Mutating a nanobody against a helix-turn-helix protein

The target, a helix-turn-helix domain-containing protein: MYLTIEETAEYLSMPAAAVEKLVQQKKIRAIFDGEQYLIYKEQFKTHLEQMEKYKRLVEEVLNEPIPEDRDIKDED

The starting binder, a nanobody: QVQLQESGGGLVQPGGSLRLSCAASGSLSDFNSVGWYRQAPGKQRELVAAIDDGGDTLYADSVKGRFTISRDNAKNTVYLQMNSLKPEDTAVYYCTATYGAKGKQYWGQGTQVTVSS

This is the structural model for those sequences.
Amino acid sequence: MYLTIEETAEYLSMPAAAVEKLVQQKKIRAIFDGEQYLIYKEQFKTHLEQMEKYKRLVEEVLNEPIPEDRDIKDED
Amino acid sequence: QVQLQESGGGLVQPGGSLRLSCAASGSLSDFNSVGWYRQAPGKQRELVAAIDDGGDTLYADSVKGRFTISRDNAKNTVYLQMNSLKPEDTAVYYCTATYGAKGKQYWGQGTQVTVSS
Repeated sequence: MYLTIEETAEYLSMPAAAVEKLVQQKKIRAIFDGEQYLIYKEQFKTHLEQMEKYKRLVEEVLNEPIPEDRDIKDED
Repeated sequence: QVQLQESGGGLVQPGGSLRLSCAASGSLSDFNSVGWYRQAPGKQRELVAAIDDGGDTLYADSVKGRFTISRDNAKNTVYLQMNSLKPEDTAVYYCTATYGAKGKQYWGQGTQVTVSS
């Protein structure tokens, strides 16, 4: 089952901007369908320890400015 | 700059098979997802198949069970195995790679697939 970024944010109880940043950082896997990212829900279907991992990553993201998207060949 | 080069297209009879390949100049693991789109004459471009860095896949309903996307990060190559081809599969097939939160896409030049008796 695939979720949008907004649906993923609701499912994980986190802000949509945090999900976007985690996608940009490749910490959440997502497939682009030509209009938006779709996120496979089963990547989150894990033990409570995996849920704590995502909560910690969200806290780190919310304490940093949201970077602009960049081409992969722009910088390191 | 990322460059994508498709190969493996051609003419095939209905029921036949083809394997498309897409070689990337940069590392495929740098992208959020890689995949294949196709565009038939007079139609809008449509997603055929996509795969993320963890191996999860997405297929158009019209190709499920017939097409298989895979990637080989060591060879920096994405494959589309197309089985049980139908005339409706006739199109130019484009390799794509997608990066970033806004989904910036890089495109190959396309390879023609023609399914005809």

The site on the target comprised helical residues Glu20, Val23 and Gln24 and loop residues Tyr2, Lys26, Arg29 through Gly34, Tyr37, Leu38 and Tyr40. Residues are numbered sequentially along each chain, and the nanobody's binding loops are called CDR1, CDR2 and CDR3. All structures and binding outcomes here were computed rather than measured. The starting binder, which could not be placed reliably on the target, was the first running best.

Changing tyrosine 106 to phenylalanine in the binder's CDR3 produced predicted binding about equivalent to that of the running best. Removing the ring's hydroxyl left the placement uncertain, and the starting sequence was retained.

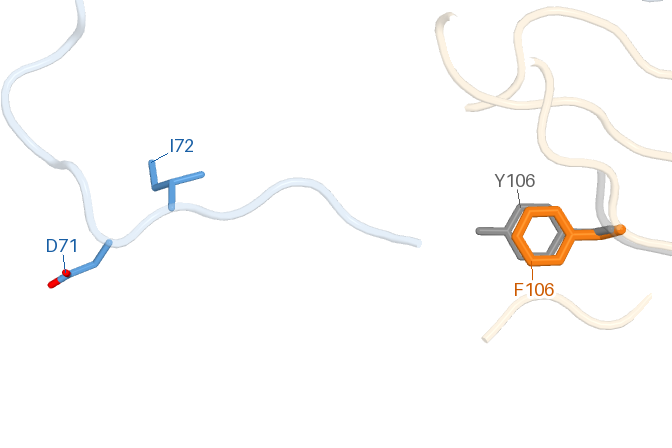
Tyrosine 106 to phenylalanine with target Asp71 and Ile72, showing, as in all close-ups, the old side chain in gray, the new in orange and target residues in blue. Only one of the repeated predictions is pictured each time, with dashes for its possible hydrogen bonds; some don't hold up in repeat predictions, and the text doesn't count them.

The mutant with serine 33 to aspartate in CDR1 and aspartate 53 to asparagine in CDR2 was expected to bind less avidly than the running best. One loop gained a negative charge and the other lost one, but neither design had a dependable pose to explain the drop. The pair was set aside.

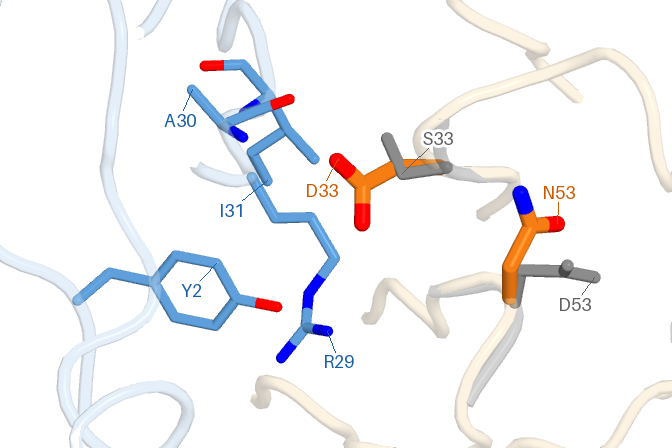
Serine 33 to aspartate and aspartate 53 to asparagine with target Tyr2, Arg29, Ala30 and Ile31, the old binder laid onto the new pose.

For serine 33 to asparagine alone, the computed outcome against the running best was essentially flat. The larger, neutral amide did not settle the binder into a defined position and was not kept.

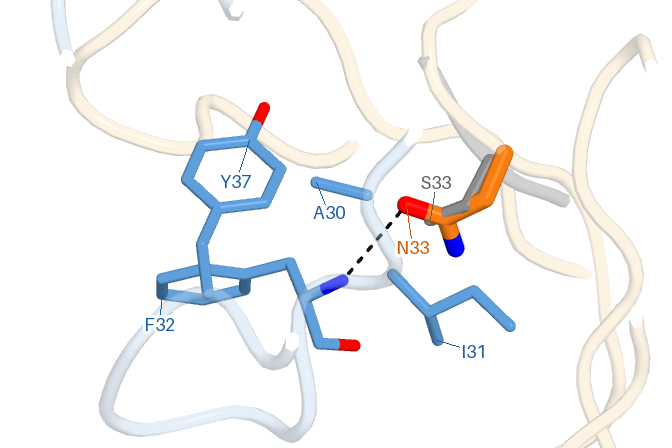
Serine 33 to asparagine with target Ala30, Ile31, Phe32 and Tyr37.

With asparagine 32 to isoleucine in CDR1 and aspartate 56 to valine in CDR2, the predicted association was stronger than in the running best. A defined pose emerged, with binder Ile32 against target Val23, Ala30 and Tyr37, and binder Val56 against target Tyr2 and Tyr40. Both mutations replaced a polar group with a branched hydrocarbon, which plausibly suited these nonpolar and aromatic surfaces, though their shares of the gain could not be separated. This mutant became the running best.

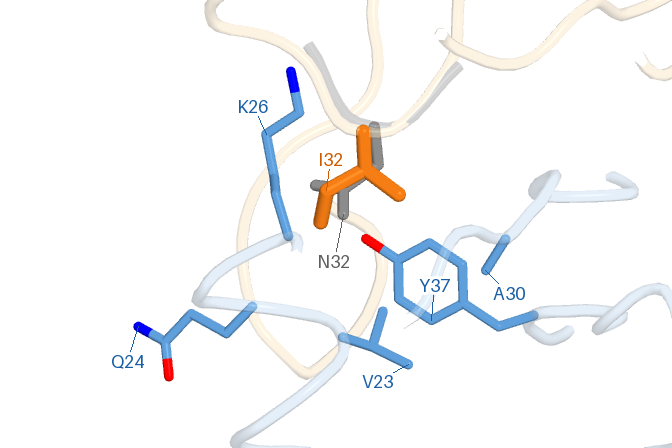
Asparagine 32 to isoleucine with target Val23, Gln24, Lys26, Ala30 and Tyr37.

Tyrosine 99 to phenylalanine in CDR3, set against the running best, was predicted to bind more weakly. The residue kept its backbone hydrogen bond to target Tyr37, and binder Ser33 gained contact with target Ile31. These contacts did not explain the cost of removing the hydroxyl, and tyrosine stayed.

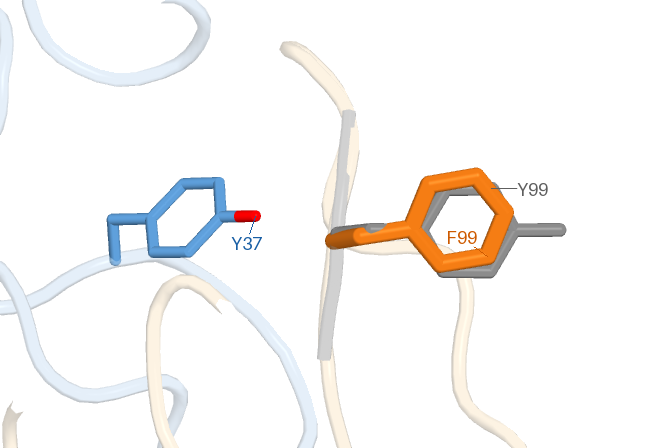
Tyrosine 99 to phenylalanine with target Tyr37.

Serine 33 to aspartate, now made by itself on the running best, produced tighter predicted binding. Aspartate preserved serine's hydrogen bond to the backbone of target Phe32 and also lay against target Ile31, although binder Tyr99 lost its backbone bond to target Tyr37. A carboxylate accepts hydrogen bonds well, which may have suited this exposed backbone once the binder had a defined pose. The mutation was carried forward.

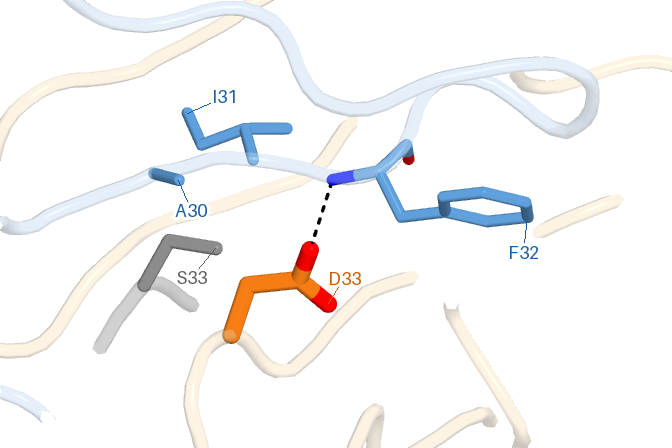
Serine 33 to aspartate with target Ala30, Ile31 and Phe32.

The valine 56 to threonine mutant was expected to bind far less avidly than the running best. Valine had rested against target Tyr2 and Tyr40, whereas with threonine the binder could no longer be placed reliably. These side chains have nearly the same shape, so the likely cost was a hydroxyl where the aromatic rings favored a methyl. Valine stayed.

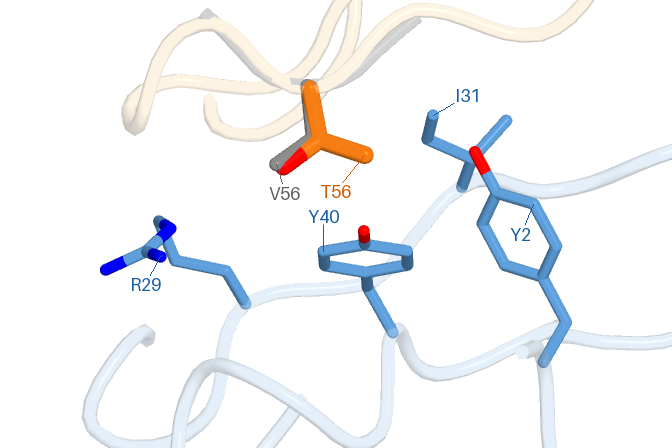
Valine 56 to threonine with target Tyr2, Arg29, Ile31 and Tyr40, the mutant laid onto the earlier pose.

For aspartate 30 to proline and phenylalanine 31 to leucine in CDR1, with leucine 58 to isoleucine in CDR2, the computed outcome was strongly negative against the running best. Binder Asp30 had grazed target Lys26, binder Phe31 had bonded to that lysine through its backbone, and binder Leu58 had covered target Tyr2 and Ile31. The pose became uncertain. Proline might have constrained the loop, or the altered branching at 58 might have spoiled the fit, but no single cause was isolated. All three were dropped.

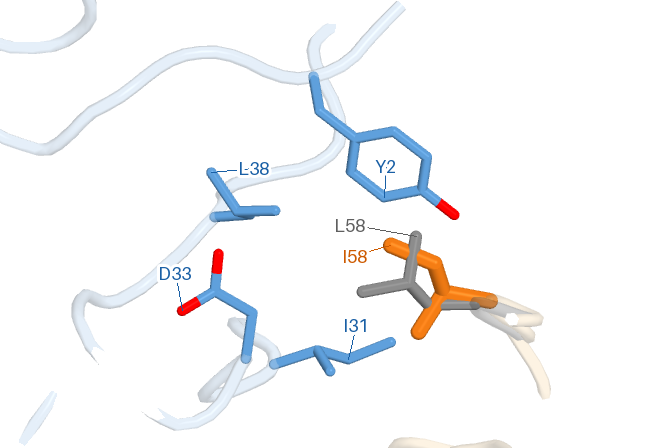
Leucine 58 to isoleucine with target Tyr2, Ile31, Asp33 and Leu38, the mutant laid onto the earlier pose.

With leucine 28 to isoleucine in CDR1, aspartate 53 to asparagine in CDR2 and lysine 104 to glutamate in CDR3, the modelled association was stronger than in the running best. Binder positions 28 and 104 made no lasting target contact before or after. Position 53 exchanged a salt bridge with target Lys26 for faint contact with Lys26 and Arg29, and binder Ser29 and Phe31 lost their backbone bonds to that lysine. The contacts did not explain the gain, but they suggested that bonds to Lys26 were dispensable. All three mutations entered the running best.

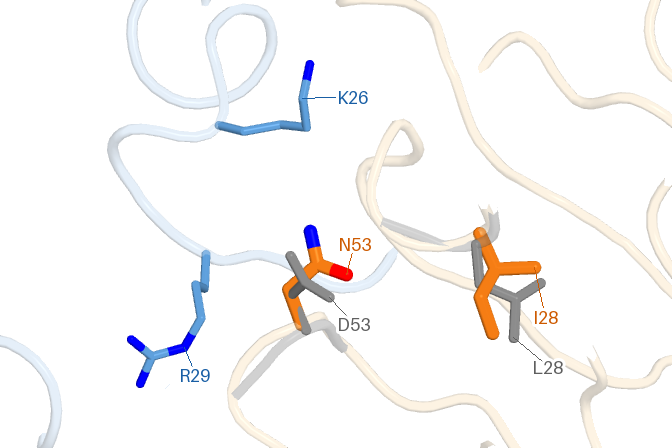
Aspartate 53 to asparagine and leucine 28 to isoleucine with target Lys26 and Arg29.

Glycine 54 to glutamine in CDR2 was predicted to bind much more weakly than the running best. Glycine had only brushed target Arg29, while glutamine pressed against it, so added contact was no guarantee of improvement. The loop may have needed glycine's small size or unusual backbone freedom, and glycine was retained.

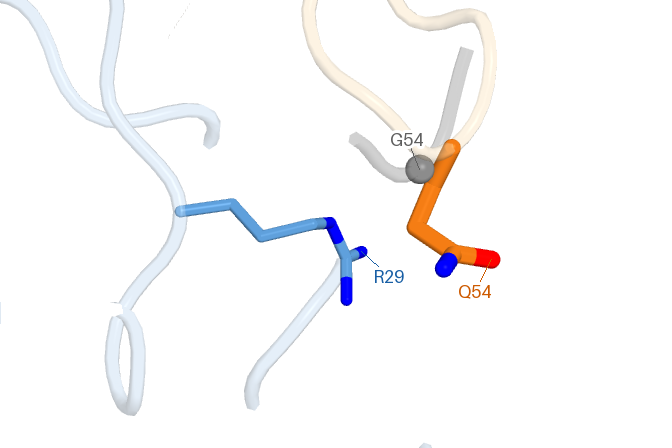
Glycine 54 to glutamine with target Arg29.

Aspartate 30 to serine together with aspartate 33 to serine produced looser predicted binding than the running best. Binder Ser30 gained a backbone hydrogen bond to target Lys26. Binder Ser33 still touched target Ile31 but lacked the bond to the Phe32 backbone. The result agreed with the earlier advantage of aspartate at 33, although position 30 may have contributed. Both aspartates stayed.

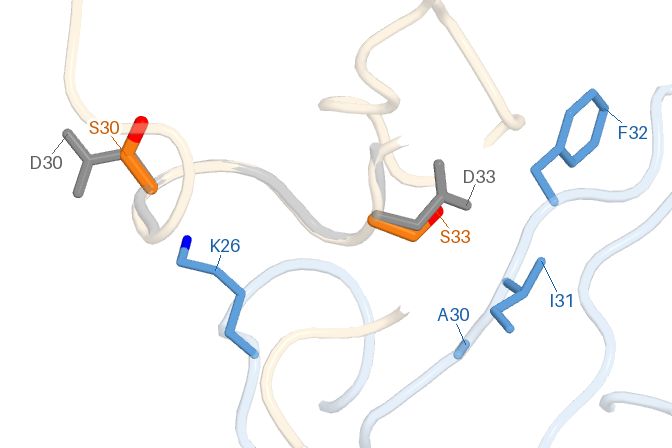
Aspartate 33 to serine and aspartate 30 to serine with target Lys26, Ala30, Ile31 and Phe32.

The mutant with threonine 57 to serine in CDR2, plus lysine 102 to arginine and glycine 103 to leucine in CDR3, was expected to bind far less avidly than the running best. Binder Ser57 kept the backbone bond to target Tyr2, but Arg102 did not reproduce lysine's salt bridge with target Glu20. Binder Leu103 settled against target Tyr37, and binder Ala50 and Asp52 against target Ile31. Meanwhile, contact was lost between binder Tyr37 and target Gly34, binder Val56 and target Tyr2, and binder Ala101 and target Gln24. The bulkier CDR3 may have shifted the whole interface, and the mutant was discarded.

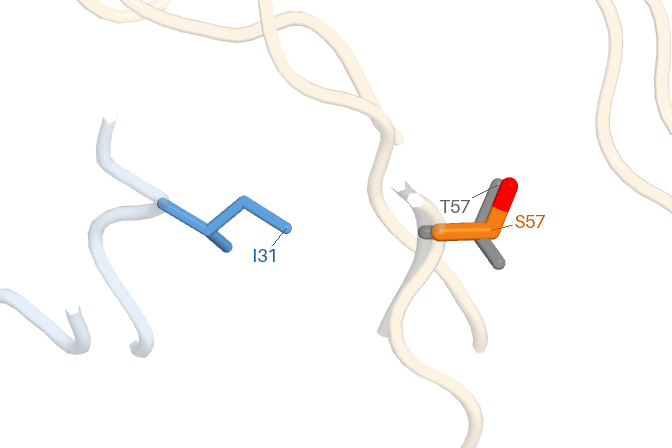
Threonine 57 to serine with target Ile31.

For isoleucine 32 to methionine with asparagine 53 to glycine, the computed outcome against the running best was negative. Methionine kept contact with target Tyr37 but reached Gln24 in place of Val23 and Ala30. Glycine only skimmed target Arg29, and binder Lys102 lost its salt bridge with target Glu20. Compact isoleucine may have fitted the nonpolar patch better than flexible methionine, though the glycine could also have mattered. Neither mutation was kept.

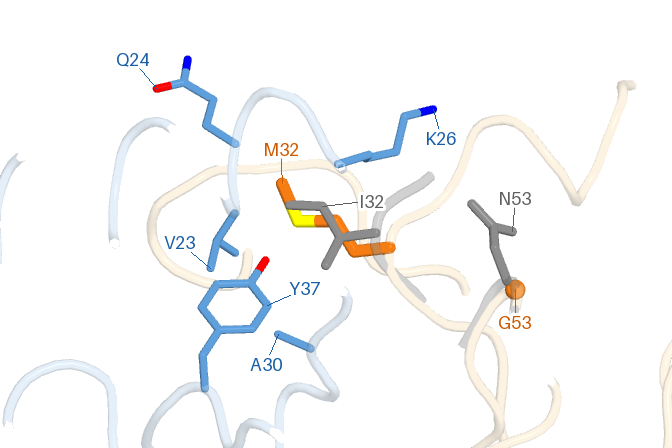
Isoleucine 32 to methionine and asparagine 53 to glycine with target Val23, Gln24, Lys26, Ala30 and Tyr37.

With aspartate 30 to serine, valine 56 to aspartate and threonine 57 to alanine, the predicted association was far weaker than in the running best. No dependable pose remained to support the contacts of binder position 56 with target Tyr2 and Tyr40, or the backbone bond from 57 to Tyr2. Since even threonine had fared badly at 56, a charge there was the likeliest cause, though it was not isolated. The running best stood.

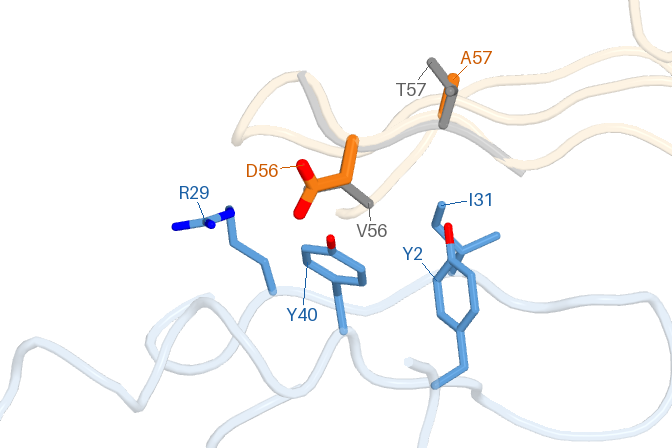
Valine 56 to aspartate and threonine 57 to alanine with target Tyr2, Arg29, Ile31 and Tyr40, the mutant laid onto the earlier pose.

Aspartate 33 to leucine was predicted to bind much more weakly than the running best, and the placement became uncertain. Leucine might have suited target Ile31, but its side chain could not hydrogen bond to the Phe32 backbone. This suggested that the position needed a polar group, and aspartate stayed.

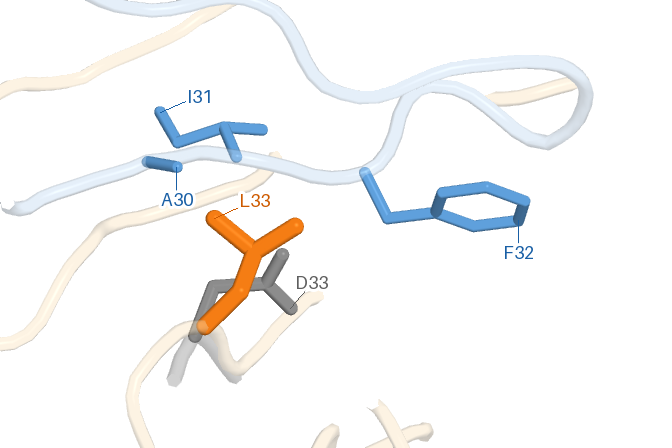
Aspartate 33 to leucine with target Ala30, Ile31 and Phe32, the mutant laid onto the earlier pose.

Phenylalanine 31 to glycine, with alanine 50 to tryptophan and asparagine 53 to glutamine in CDR2, produced far looser predicted binding than the running best. The original residues had made only glancing contact with target Lys26, Ile31 and Arg29, yet the mutant had no reliable pose. Tryptophan may have crowded target Ile31, or losing the phenyl ring may have loosened CDR1. The mutations were dropped.

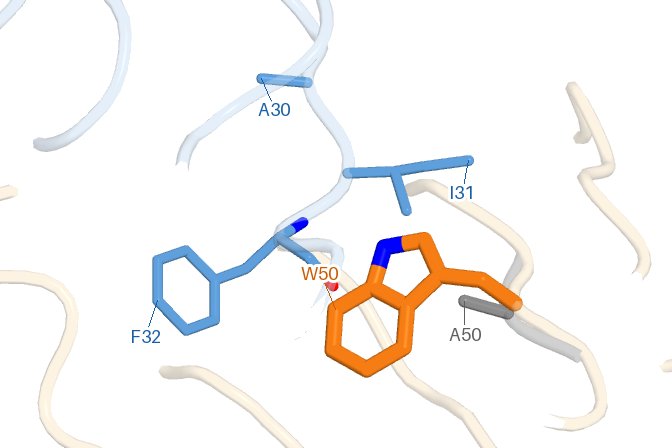
Alanine 50 to tryptophan with target Ala30, Ile31 and Phe32, the mutant laid onto the earlier pose.

The mutant with phenylalanine 31 to leucine and isoleucine 51 to valine in CDR2 was expected to bind far less avidly than the running best. Binder Phe31 had scarcely met target Lys26, and binder Ile51 had scarcely met target Ile31, so these contacts did not explain the loss of a defined pose. Either larger side chain may have supported the nanobody's own loops, and both were retained.

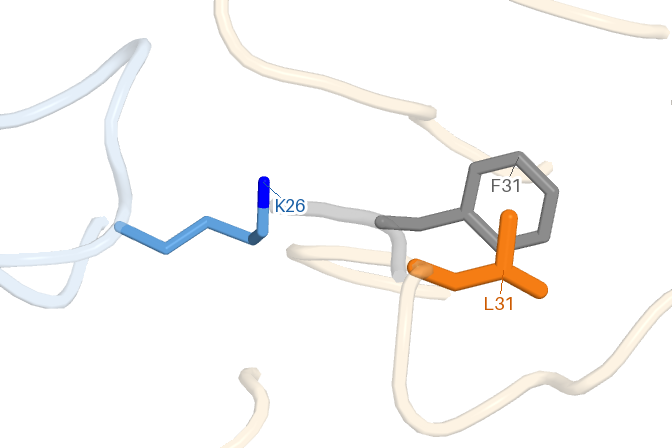
Phenylalanine 31 to leucine with target Lys26, the mutant laid onto the earlier pose.

For serine 29 to tyrosine, phenylalanine 31 to threonine and aspartate 33 to asparagine, all in CDR1, the computed outcome was strongly negative against the running best. Binder positions 29 and 31 remained marginal to target Lys26. Binder Asn33 still touched target Ile31, as Ala50 now did too, but it bonded to the backbone of target Ala30 rather than Phe32. An amide can donate a hydrogen bond, which may explain the switch, though the weaker prediction could not be assigned to one mutation. None was carried forward.

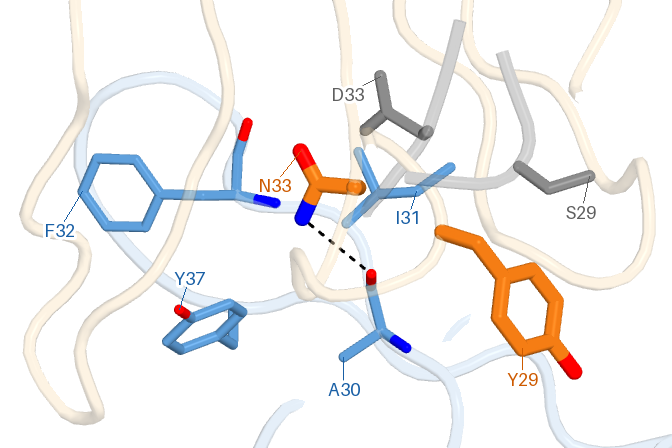
Aspartate 33 to asparagine and serine 29 to tyrosine with target Ala30, Ile31, Phe32 and Tyr37.

With glutamine 105 to phenylalanine in CDR3, the modelled association was far weaker than in the running best. Glutamine had just reached target Phe32, but a second aromatic ring brought no dependable stacking, and the whole pose became uncertain. That slight original contact did not explain so large a loss. Glutamine stayed.

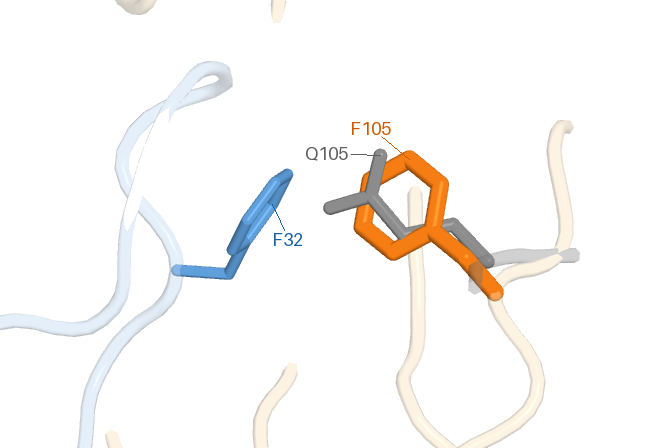
Glutamine 105 to phenylalanine with target Phe32, the mutant laid onto the earlier pose.

The best design overall carried leucine 28 to isoleucine, asparagine 32 to isoleucine, serine 33 to aspartate, aspartate 53 to asparagine, aspartate 56 to valine and lysine 104 to glutamate. It was predicted to bind far better than the starting nanobody, with moderate confidence in its interface.

The final sequence: QVQLQESGGGLVQPGGSLRLSCAASGSISDFIDVGWYRQAPGKQRELVAAIDNGGVTLYADSVKGRFTISRDNAKNTVYLQMNSLKPEDTAVYYCTATYGAKGEQYWGQGTQVTVSS

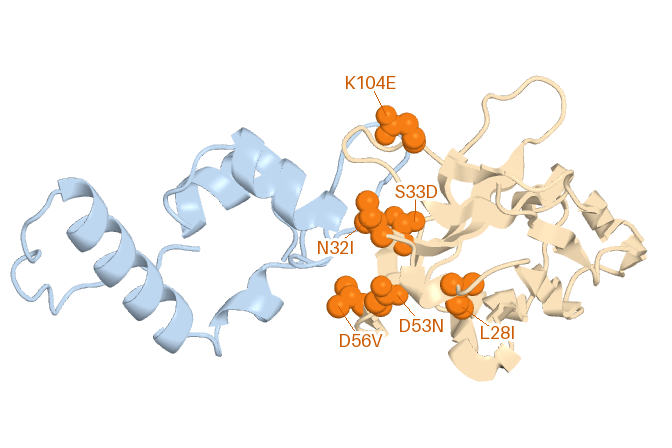
The whole final complex, with the target in pale blue, the binder in pale orange and side chains that differ from the start as orange spheres.

The predictions favored compact nonpolar side chains on the target's hydrophobic patches: binder Ile32 against Val23, Ala30 and Tyr37, binder Val56 against Tyr2 and Tyr40, and binder Leu58 against Tyr2 and Ile31. At binder position 33 they favored aspartate, which touched target Ile31 and bonded to the Phe32 backbone.

Around these, binder Asp52 formed a salt bridge with target Arg29, and binder Lys102 with target Glu20. Binder Thr57 and Gly100 used their backbones to bond to target Tyr2 and Tyr37, respectively, while binder Thr98 lay against target Tyr37 and binder Ala101 against target Gln24. The framework also took part, with binder Tyr37 bonding to the backbone of target Gly34 and binder Leu47 touching target Asp33. These supporting residues were not varied individually, so their preferences were less certain.

The predictions argued against polarity at binder position 56, leucine at 33, glutamine in place of Gly54, and phenylalanine at 99 or 105. They also favored leaving binder Phe31 alone, since every mutant that replaced it fared much worse, although always alongside other mutations. Extra contact with target Lys26 or Arg29 did not in itself bring better predicted binding.